# Editing a minibinder against a planthopper protein

The starting design is a 63-residue minibinder made of three helices and their adjoining loops. Its target is a gamma-glutamylcyclotransferase family protein from the planthoppers (Delphacidae), or possibly one domain of that protein. At the outset, the binder cannot be placed on the target with any confidence. All structures and binding effects here are model predictions, and experiments might show something different.

Target sequence: MQFLFNNLLRFKLDTGKLSFVRMFSSQPSISNFTYVFVYGTLKKGEPNHFILEDSSNGYSKCLFEAKTKSKYPLIIGSPYNIPFMIDLKSTGFNVCGEVYVVDDKMLAVLDELEEHPNVYKRRKEDIIFKEGEKEKCFDDAWMYFYQLYSPEMLKLPMLESYSNARHHSPYVPRNMR

Starting design: MKPLTPEEKKAIAEQARARLAELIAAGSDNEQLLKDLMVLIFAADQGKLYAPSMDWKKILSQN

Structure prediction before any mutation:
Amino acid sequence: MQFLFNNLLRFKLDTGKLSFVRMFSSQPSISNFTYVFVYGTLKKGEPNHFILEDSSNGYSKCLFEAKTKSKYPLIIGSPYNIPFMIDLKSTGFNVCGEVYVVDDKMLAVLDELEEHPNVYKRRKEDIIFKEGEKEKCFDDAWMYFYQLYSPEMLKLPMLESYSNARHHSPYVPRNMR
Amino acid sequence: MKPLTPEEKKAIAEQARARLAELIAAGSDNEQLLKDLMVLIFAADQGKLYAPSMDWKKILSQN
């Protein structure tokens, strides 16, 4: 087994053709999974949640509700009433959200939605959640941070939690802009 | 909801593996359930499965 595998790997490297190895391998492709914290339109009951539920986009499943451990500004930006979590640590509130496990295909869909890395950049930051009465820290979830903020945006009301139903002017989907 | 003990996380992962093996052997075409079981094992093995996560009780009882 190990000797034959090493020879197949060598043949793959020498020829540069991965398709030959896949044609003779019975092992299925393994999806990579990762964790994402969502705080805006992707949350349950929010306008873009359907993207996470659409199996044609890939896999997603909700693990738990959570908050960011650090404070960040969460504001609603005009004219489309988009929630922005601004990349400015220690200002605003501990932002409420939800943690999902996603596969590589879904992560690529989310990166495209957020226009990562140009409009939002994702990084891993600590979140806190409760399991029963115990507070726990989770350090392995991606979060999307808005990069293109201005001083005027920092004067807008800062929120602990996004709710499209609560705002005077509702979120405007991309196909209606 | 009470926190999951390490023993309970291990038991959930073992039940998920057994159920996955049964469905594969039966030739199941329930791809959503197969993926849910794989992810349940993944999260539990990393120690990142918690009491409210993924409706794991529903996943383990699903046919």

Each round applies a few edits to the template, the best design so far, and compares the variant with it.

## Round 1: F42A, K48R, A51I

Note on F42A, K48R and A51I: predicted binding goes down. Helix 2 loses an aromatic ring, while the following loop keeps its positive charge and gains a branched hydrophobic group. Neither design has a reliable placement, so contacts cannot explain the decline. The template stays.

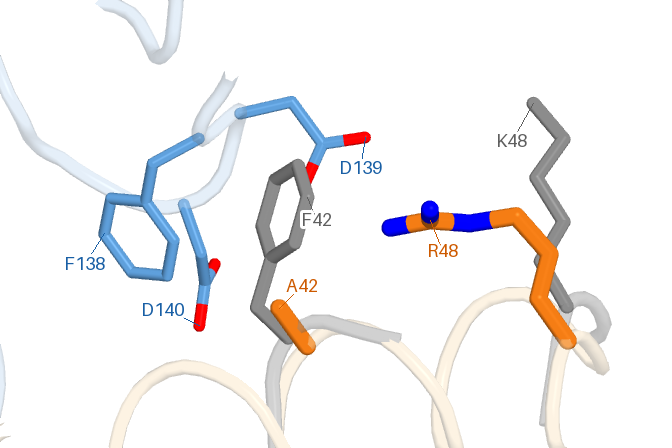
Binder edits F42A and K48R with target residues F138, D139 and D140, showing old side chains in gray, new ones in orange and the target's in blue. These views use one predicted model apiece and draw its polar contacts as dashes; the text goes by what most predictions agree on, which may be fewer bonds.

## Round 2: D36P, F42K, K48L

Summary for D36P, F42K and K48L: a predicted setback. The binder still finds no definite site, and the edits are dropped. Proline cannot donate a backbone hydrogen bond and may distort helix 2, which also trades a ring for a charge as the loop loses one.

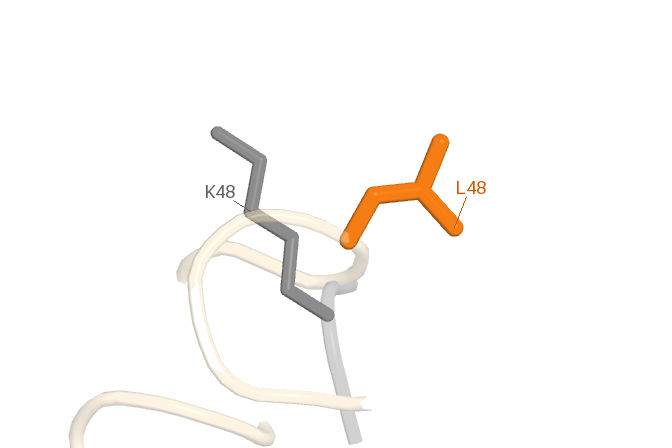
Binder edit K48L, with no target residue near enough to draw.

## Round 3: F42H, K48R, S53E

The variant with F42H, K48R and S53E is predicted to underperform the template. Histidine keeps a ring in helix 2, though a smaller and more polar one, and the loop edits add length and negative charge. With the placement unresolved, no cause can be assigned, and none of the edits is kept.

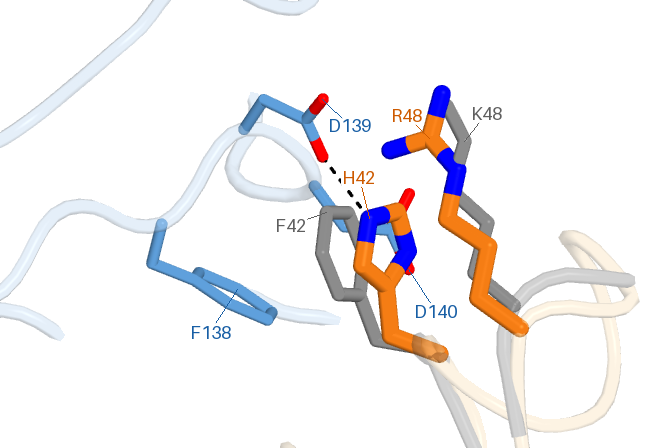
Binder edits F42H and K48R with target residues F138, D139 and D140.

## Round 4: V39A, F42M

Note on V39A and F42M: modelled binding falls. These positions lie about a turn apart on one face of helix 2. A smaller side chain and a more flexible one may leave a poorer hydrophobic surface, but there is no dependable pose in which to check this. The template stands.

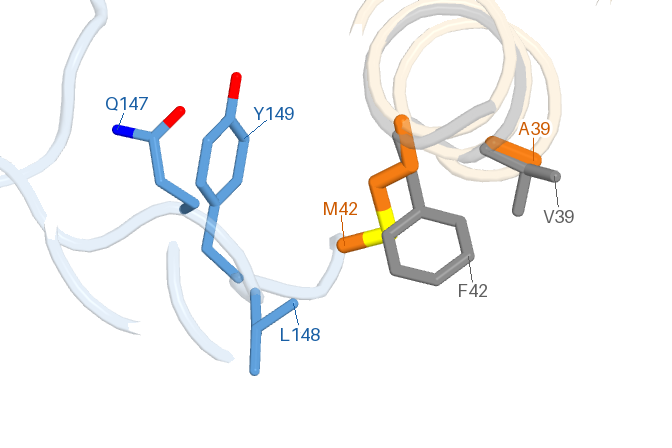
Binder edits F42M and V39A with target residues Q147, L148 and Y149.

## Round 5: D36E, V39I

Summary for D36E and V39I: a computed step backward. Each edit adds one carbon to a helix 2 side chain while preserving its character. The binder remains unplaced, leaving the result unexplained, and both edits are set aside.

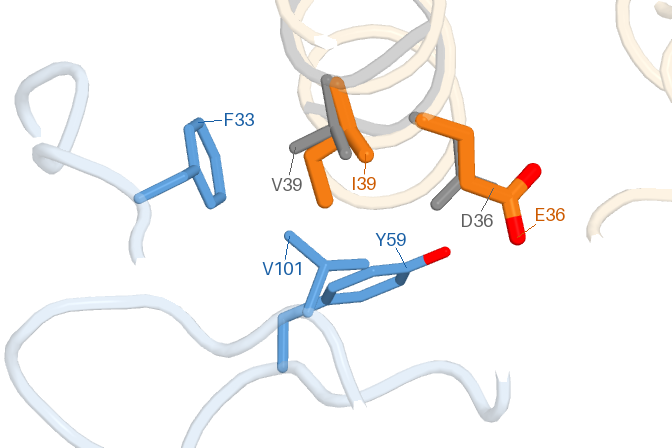
Binder edits V39I and D36E with target residues F33, Y59 and V101.

## Round 6: A44Y, P52N

With A44Y and P52N, predicted binding outperforms the template's. The binder now settles into a definite position against the target's strands. Its loop residue N52 rests on the target's F64 and hydrogen-bonds to the backbone of the target's K130. Asparagine has hydrogen-bond donors that proline lacks, which suits an exposed backbone.

Y44, in helix 2, makes no lasting contact with the target, but it could help shape the binder, so the credit cannot be divided. The variant becomes the template.

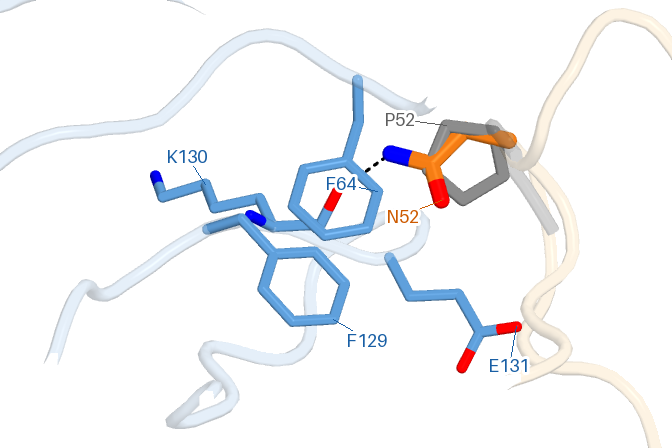
Binder edit P52N with target residues F64, F129, K130 and E131.

## Round 7: P3N, D36I

Note on P3N and D36I: predicted binding drops sharply. In the template, P3 of the opening loop lies against the target's E131 and K134. D36, in helix 2, hydrogen-bonds to the target's Y59 and forms a salt bridge with its K61. An isoleucine side chain can do neither, which may be why the variant loses its defined pose. It is discarded.

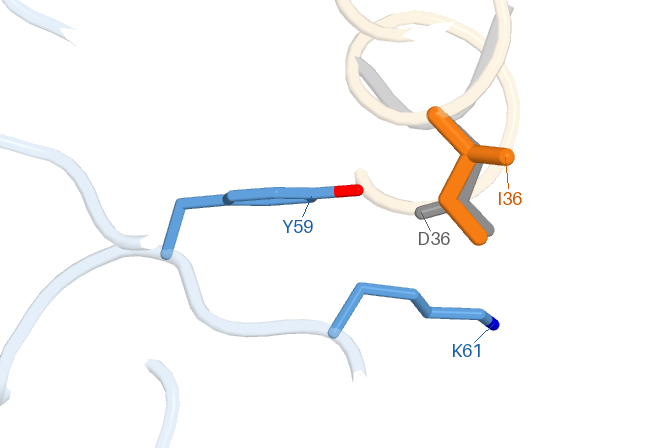
Binder edit D36I with target residues Y59 and K61.

## Round 8: P3Y, D36R

Summary for P3Y and D36R: a large predicted setback. Arginine puts a positive charge where aspartate paired with the target's K61, inviting repulsion. Tyrosine replaces the compact proline beside the target's E131 with a bulky ring. Either could account for the now uncertain placement, and the template stays.

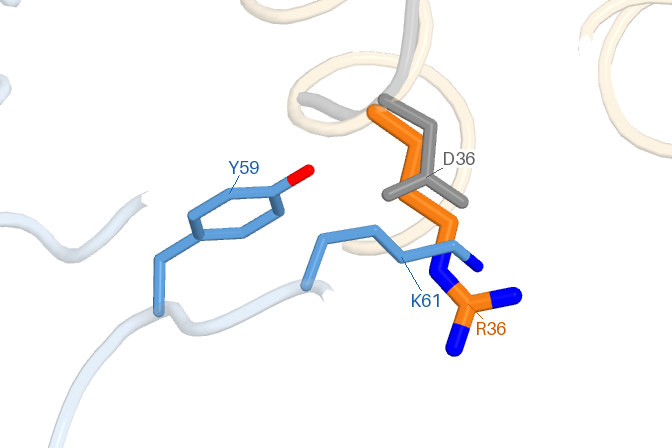
Binder edit D36R with target residues Y59 and K61.

## Round 9: D36A, M54Q

The variant with D36A and M54Q falls far short of the template in modelled binding. Alanine removes the carboxylate that engages the target's Y59 and K61. In the loop, M54 lies across the target's K61 and L63, and polar glutamine probably suits that leucine less well. The pose is lost, and neither edit is kept.

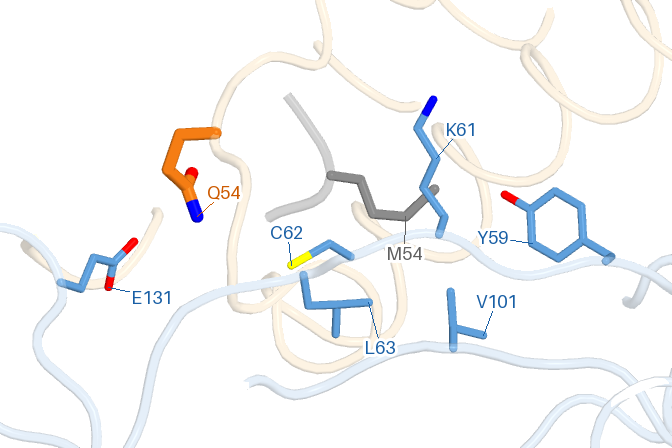
Binder edit M54Q with target residues including K61 and L63.

## Round 10: A25D, I41R, I59V

Note on A25D, I41R and I59V: computed binding goes down steeply. A25 in helix 1 and I41 in helix 2 have no consistent target contact, and I59 in helix 3 only grazes the target's K61. Contacts therefore say little about why the variant cannot be placed. The new charges or the smaller valine may disturb the binder's own fold. The template is retained.

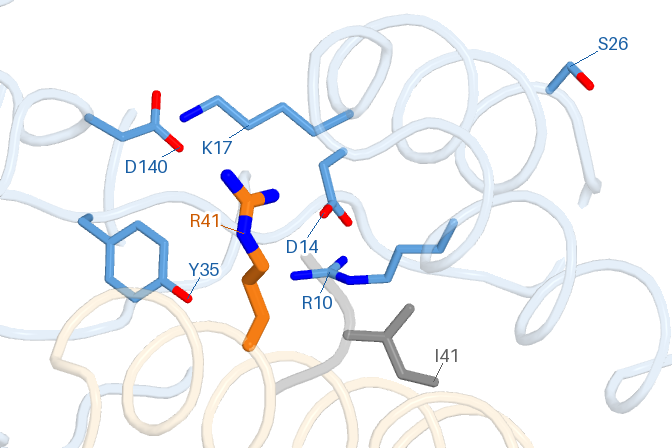
Binder edit I41R with target residues including R10, D14 and K17.

## Round 11: D36T, M38W

Summary for D36T and M38W: a major setback in the prediction. Threonine can hydrogen-bond but has no charge to offer the target's K61. Also in helix 2, M38 rests against the target's P28, where rigid tryptophan may be too large. No reliable pose remains, and the edits are dropped.

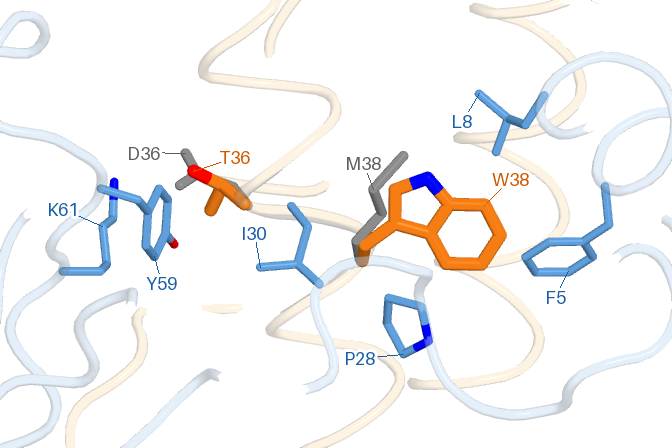
Binder edits M38W and D36T with target residues including P28, Y59 and K61.

## Round 12: D36N, Y50K

With D36N and Y50K, expected binding is far below the template's. Asparagine keeps the shape of aspartate but cannot form the salt bridge with the target's K61. The loop's Y50 nestles among the target's F64, F129, E131, K136 and F138, an aromatic-rich patch that lysine would probably fill poorly. The placement becomes uncertain, though the individual effects cannot be separated. The template stays.

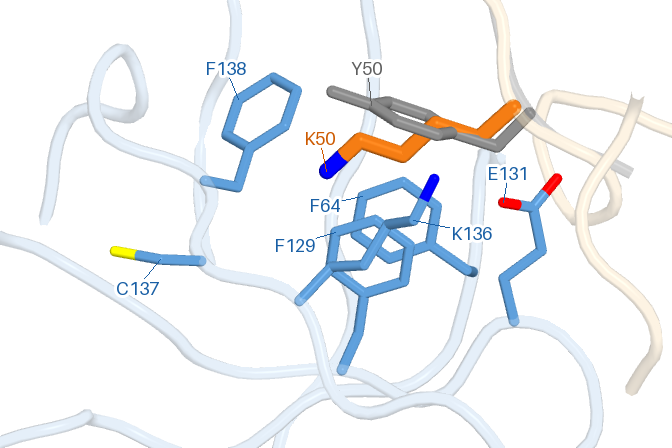
Binder edit Y50K with target residues including F64, F129 and F138.

## Round 13: A18G, F42K

Note on A18G and F42K: predicted binding falls markedly. F42, in helix 2, presses against the target's F33 and Y35, and lysine lacks its broad nonpolar face. A18 makes no regular target contact, but glycine could loosen helix 1. The variant has no settled position and is set aside.

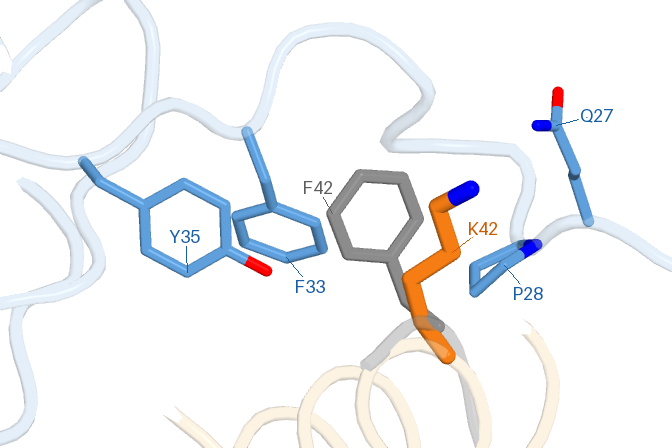
Binder edit F42K with target residues Q27, P28, F33 and Y35.

## Round 14: D36W, Q46V, N52Y

Summary for D36W, Q46V and N52Y: a large computed setback. Bulky rings replace both the aspartate paired with the target's K61 and the asparagine bonded to its K130 backbone. Valine, a weak helix former, replaces a helix 2 glutamine that had no stable contact. The pose disappears, plausibly because small polar anchors are lost, and the template stands.

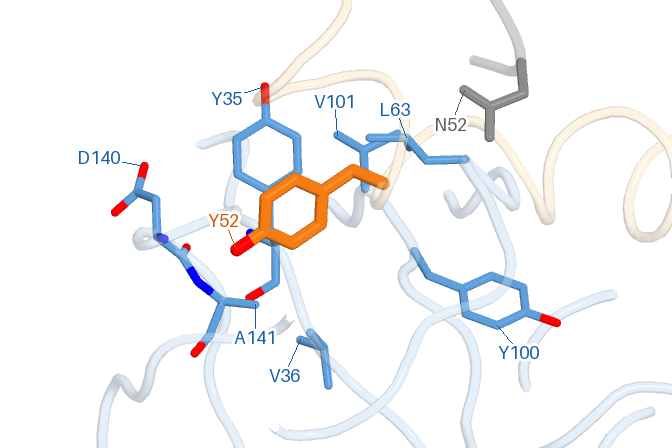
Binder edit N52Y with target residues including Y35, L63 and V101.

## Round 15: A43M, Q46K

The variant with A43M and Q46K is predicted to outperform the template by a wide margin. In helix 2, A43 only brushed the target's Y35, whereas the longer M43 lies against both that ring and the target's L63. Methionine probably fills hydrophobic space that alanine left open. K46 comes lightly into contact with the target's Y35 and D140, bringing a positive charge near an acid.

The pose also shifts: the binder's K48 leaves the target's D140, and the binder's Y50 leaves the target's F64. The gain belongs to the two edits together, and both enter the template.

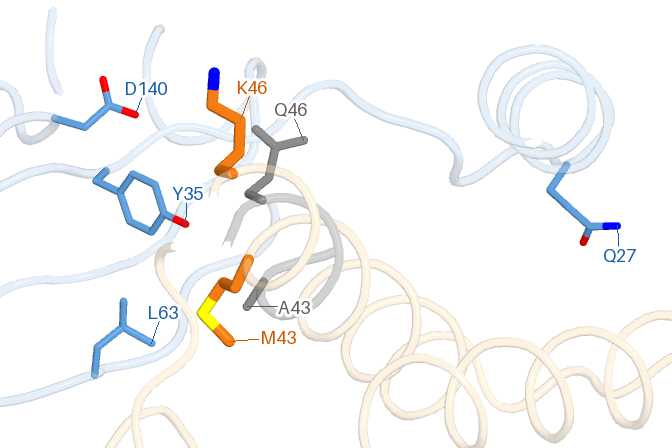
Binder edits A43M and Q46K with target residues Q27, Y35, L63 and D140.

## Round 16: L34K, K57R

Note on L34K and K57R: predicted binding stays about the same. Neither position, in helix 2 and helix 3 respectively, holds a contact with the target before or after the edit, which fits the neutral result. The template is unchanged.

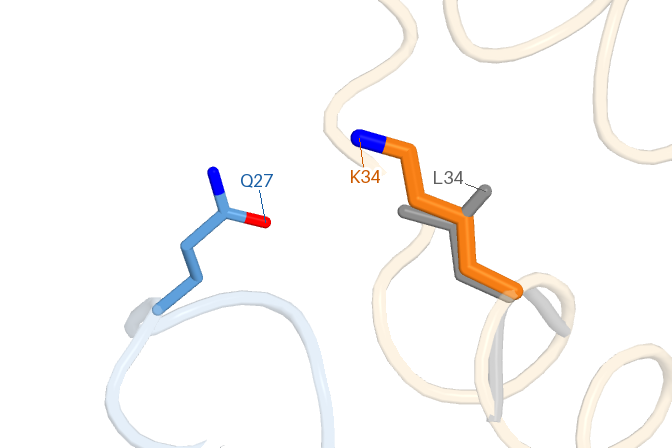
Binder edit L34K with target residue Q27.

## Round 17: A11E, I24E, Q32E

Summary for A11E, I24E and Q32E: a predicted improvement. Q32, in helix 2, only skimmed the target's Y59 and K61, while E32 forms a salt bridge with that lysine. In helix 1, position 11 remains free of steady contacts, and I24E gives up a contact with the target's Q27.

Elsewhere, the binder's K46 gains a salt bridge with the target's D140, and the binder's P3 parts from the target's K134. Better charge pairing is a likely explanation, although no edit is tested alone. All three are kept.

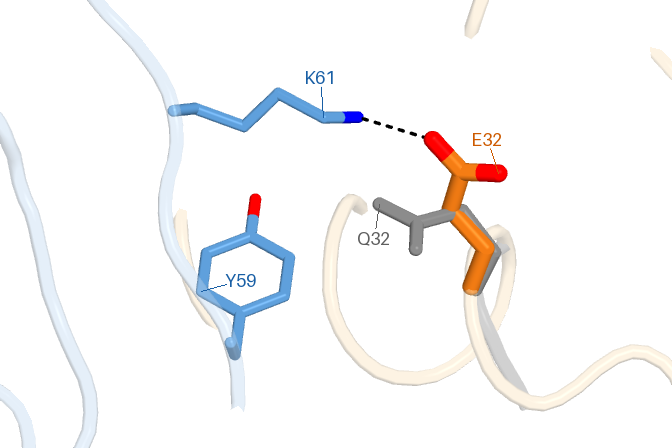
Binder edit Q32E with target residues Y59 and K61.

## The final design

The best design is the round 17 variant, carrying A11E, I24E, Q32E, A43M, A44Y, Q46K and P52N. Its interface is confidently modelled, and its predicted binding is far better than that of the start.

Final design: MKPLTPEEKKEIAEQARARLAELEAAGSDNEELLKDLMVLIFMYDKGKLYANSMDWKKILSQN

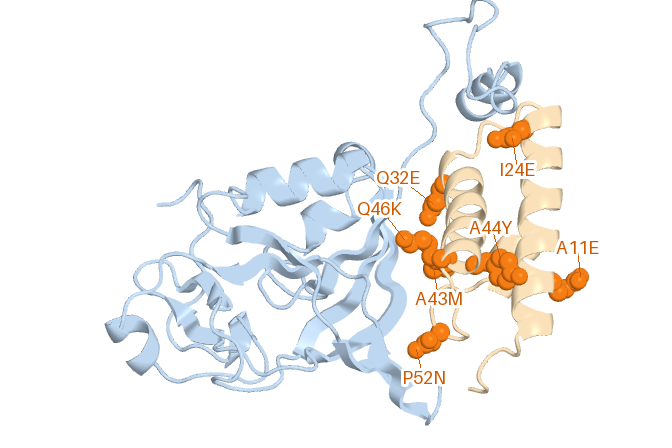
The whole final complex, with the target in pale blue, the binder in pale orange and side chains that differ from the start as orange spheres.

## What this target wants

The predictions favor a hydrophobic face on helix 2, with the binder's M38, V39, F42 and M43 covering the target's F33, Y35, Y59, L63 and V101. They suggest an aromatic ring at position 42 and a long nonpolar side chain at 43.

Around that face, they favor complementary charges. The binder's E32 and D36 pair with the target's K61, and D36 also hydrogen-bonds to the target's Y59. The binder's K35, K46 and K48 meet the target's D103, D140 and D139, respectively.

In the loop after helix 2, the preferred residues are aromatic Y50 against the target's F129 and F138, small polar N52 at its K130 backbone, and nonpolar M54 on its K61 and L63. The backbones of the binder's L4 and A51 hydrogen-bond to the target's E131.

The predictions disfavor replacing D36, even with glutamate or asparagine, replacing F42, or putting lysine at 50 or a bulky ring at 52. They also urge caution with changes that might unsettle the helices away from the interface. Because every variant combines edits, these preferences are inferences from recurring outcomes and modelled contacts.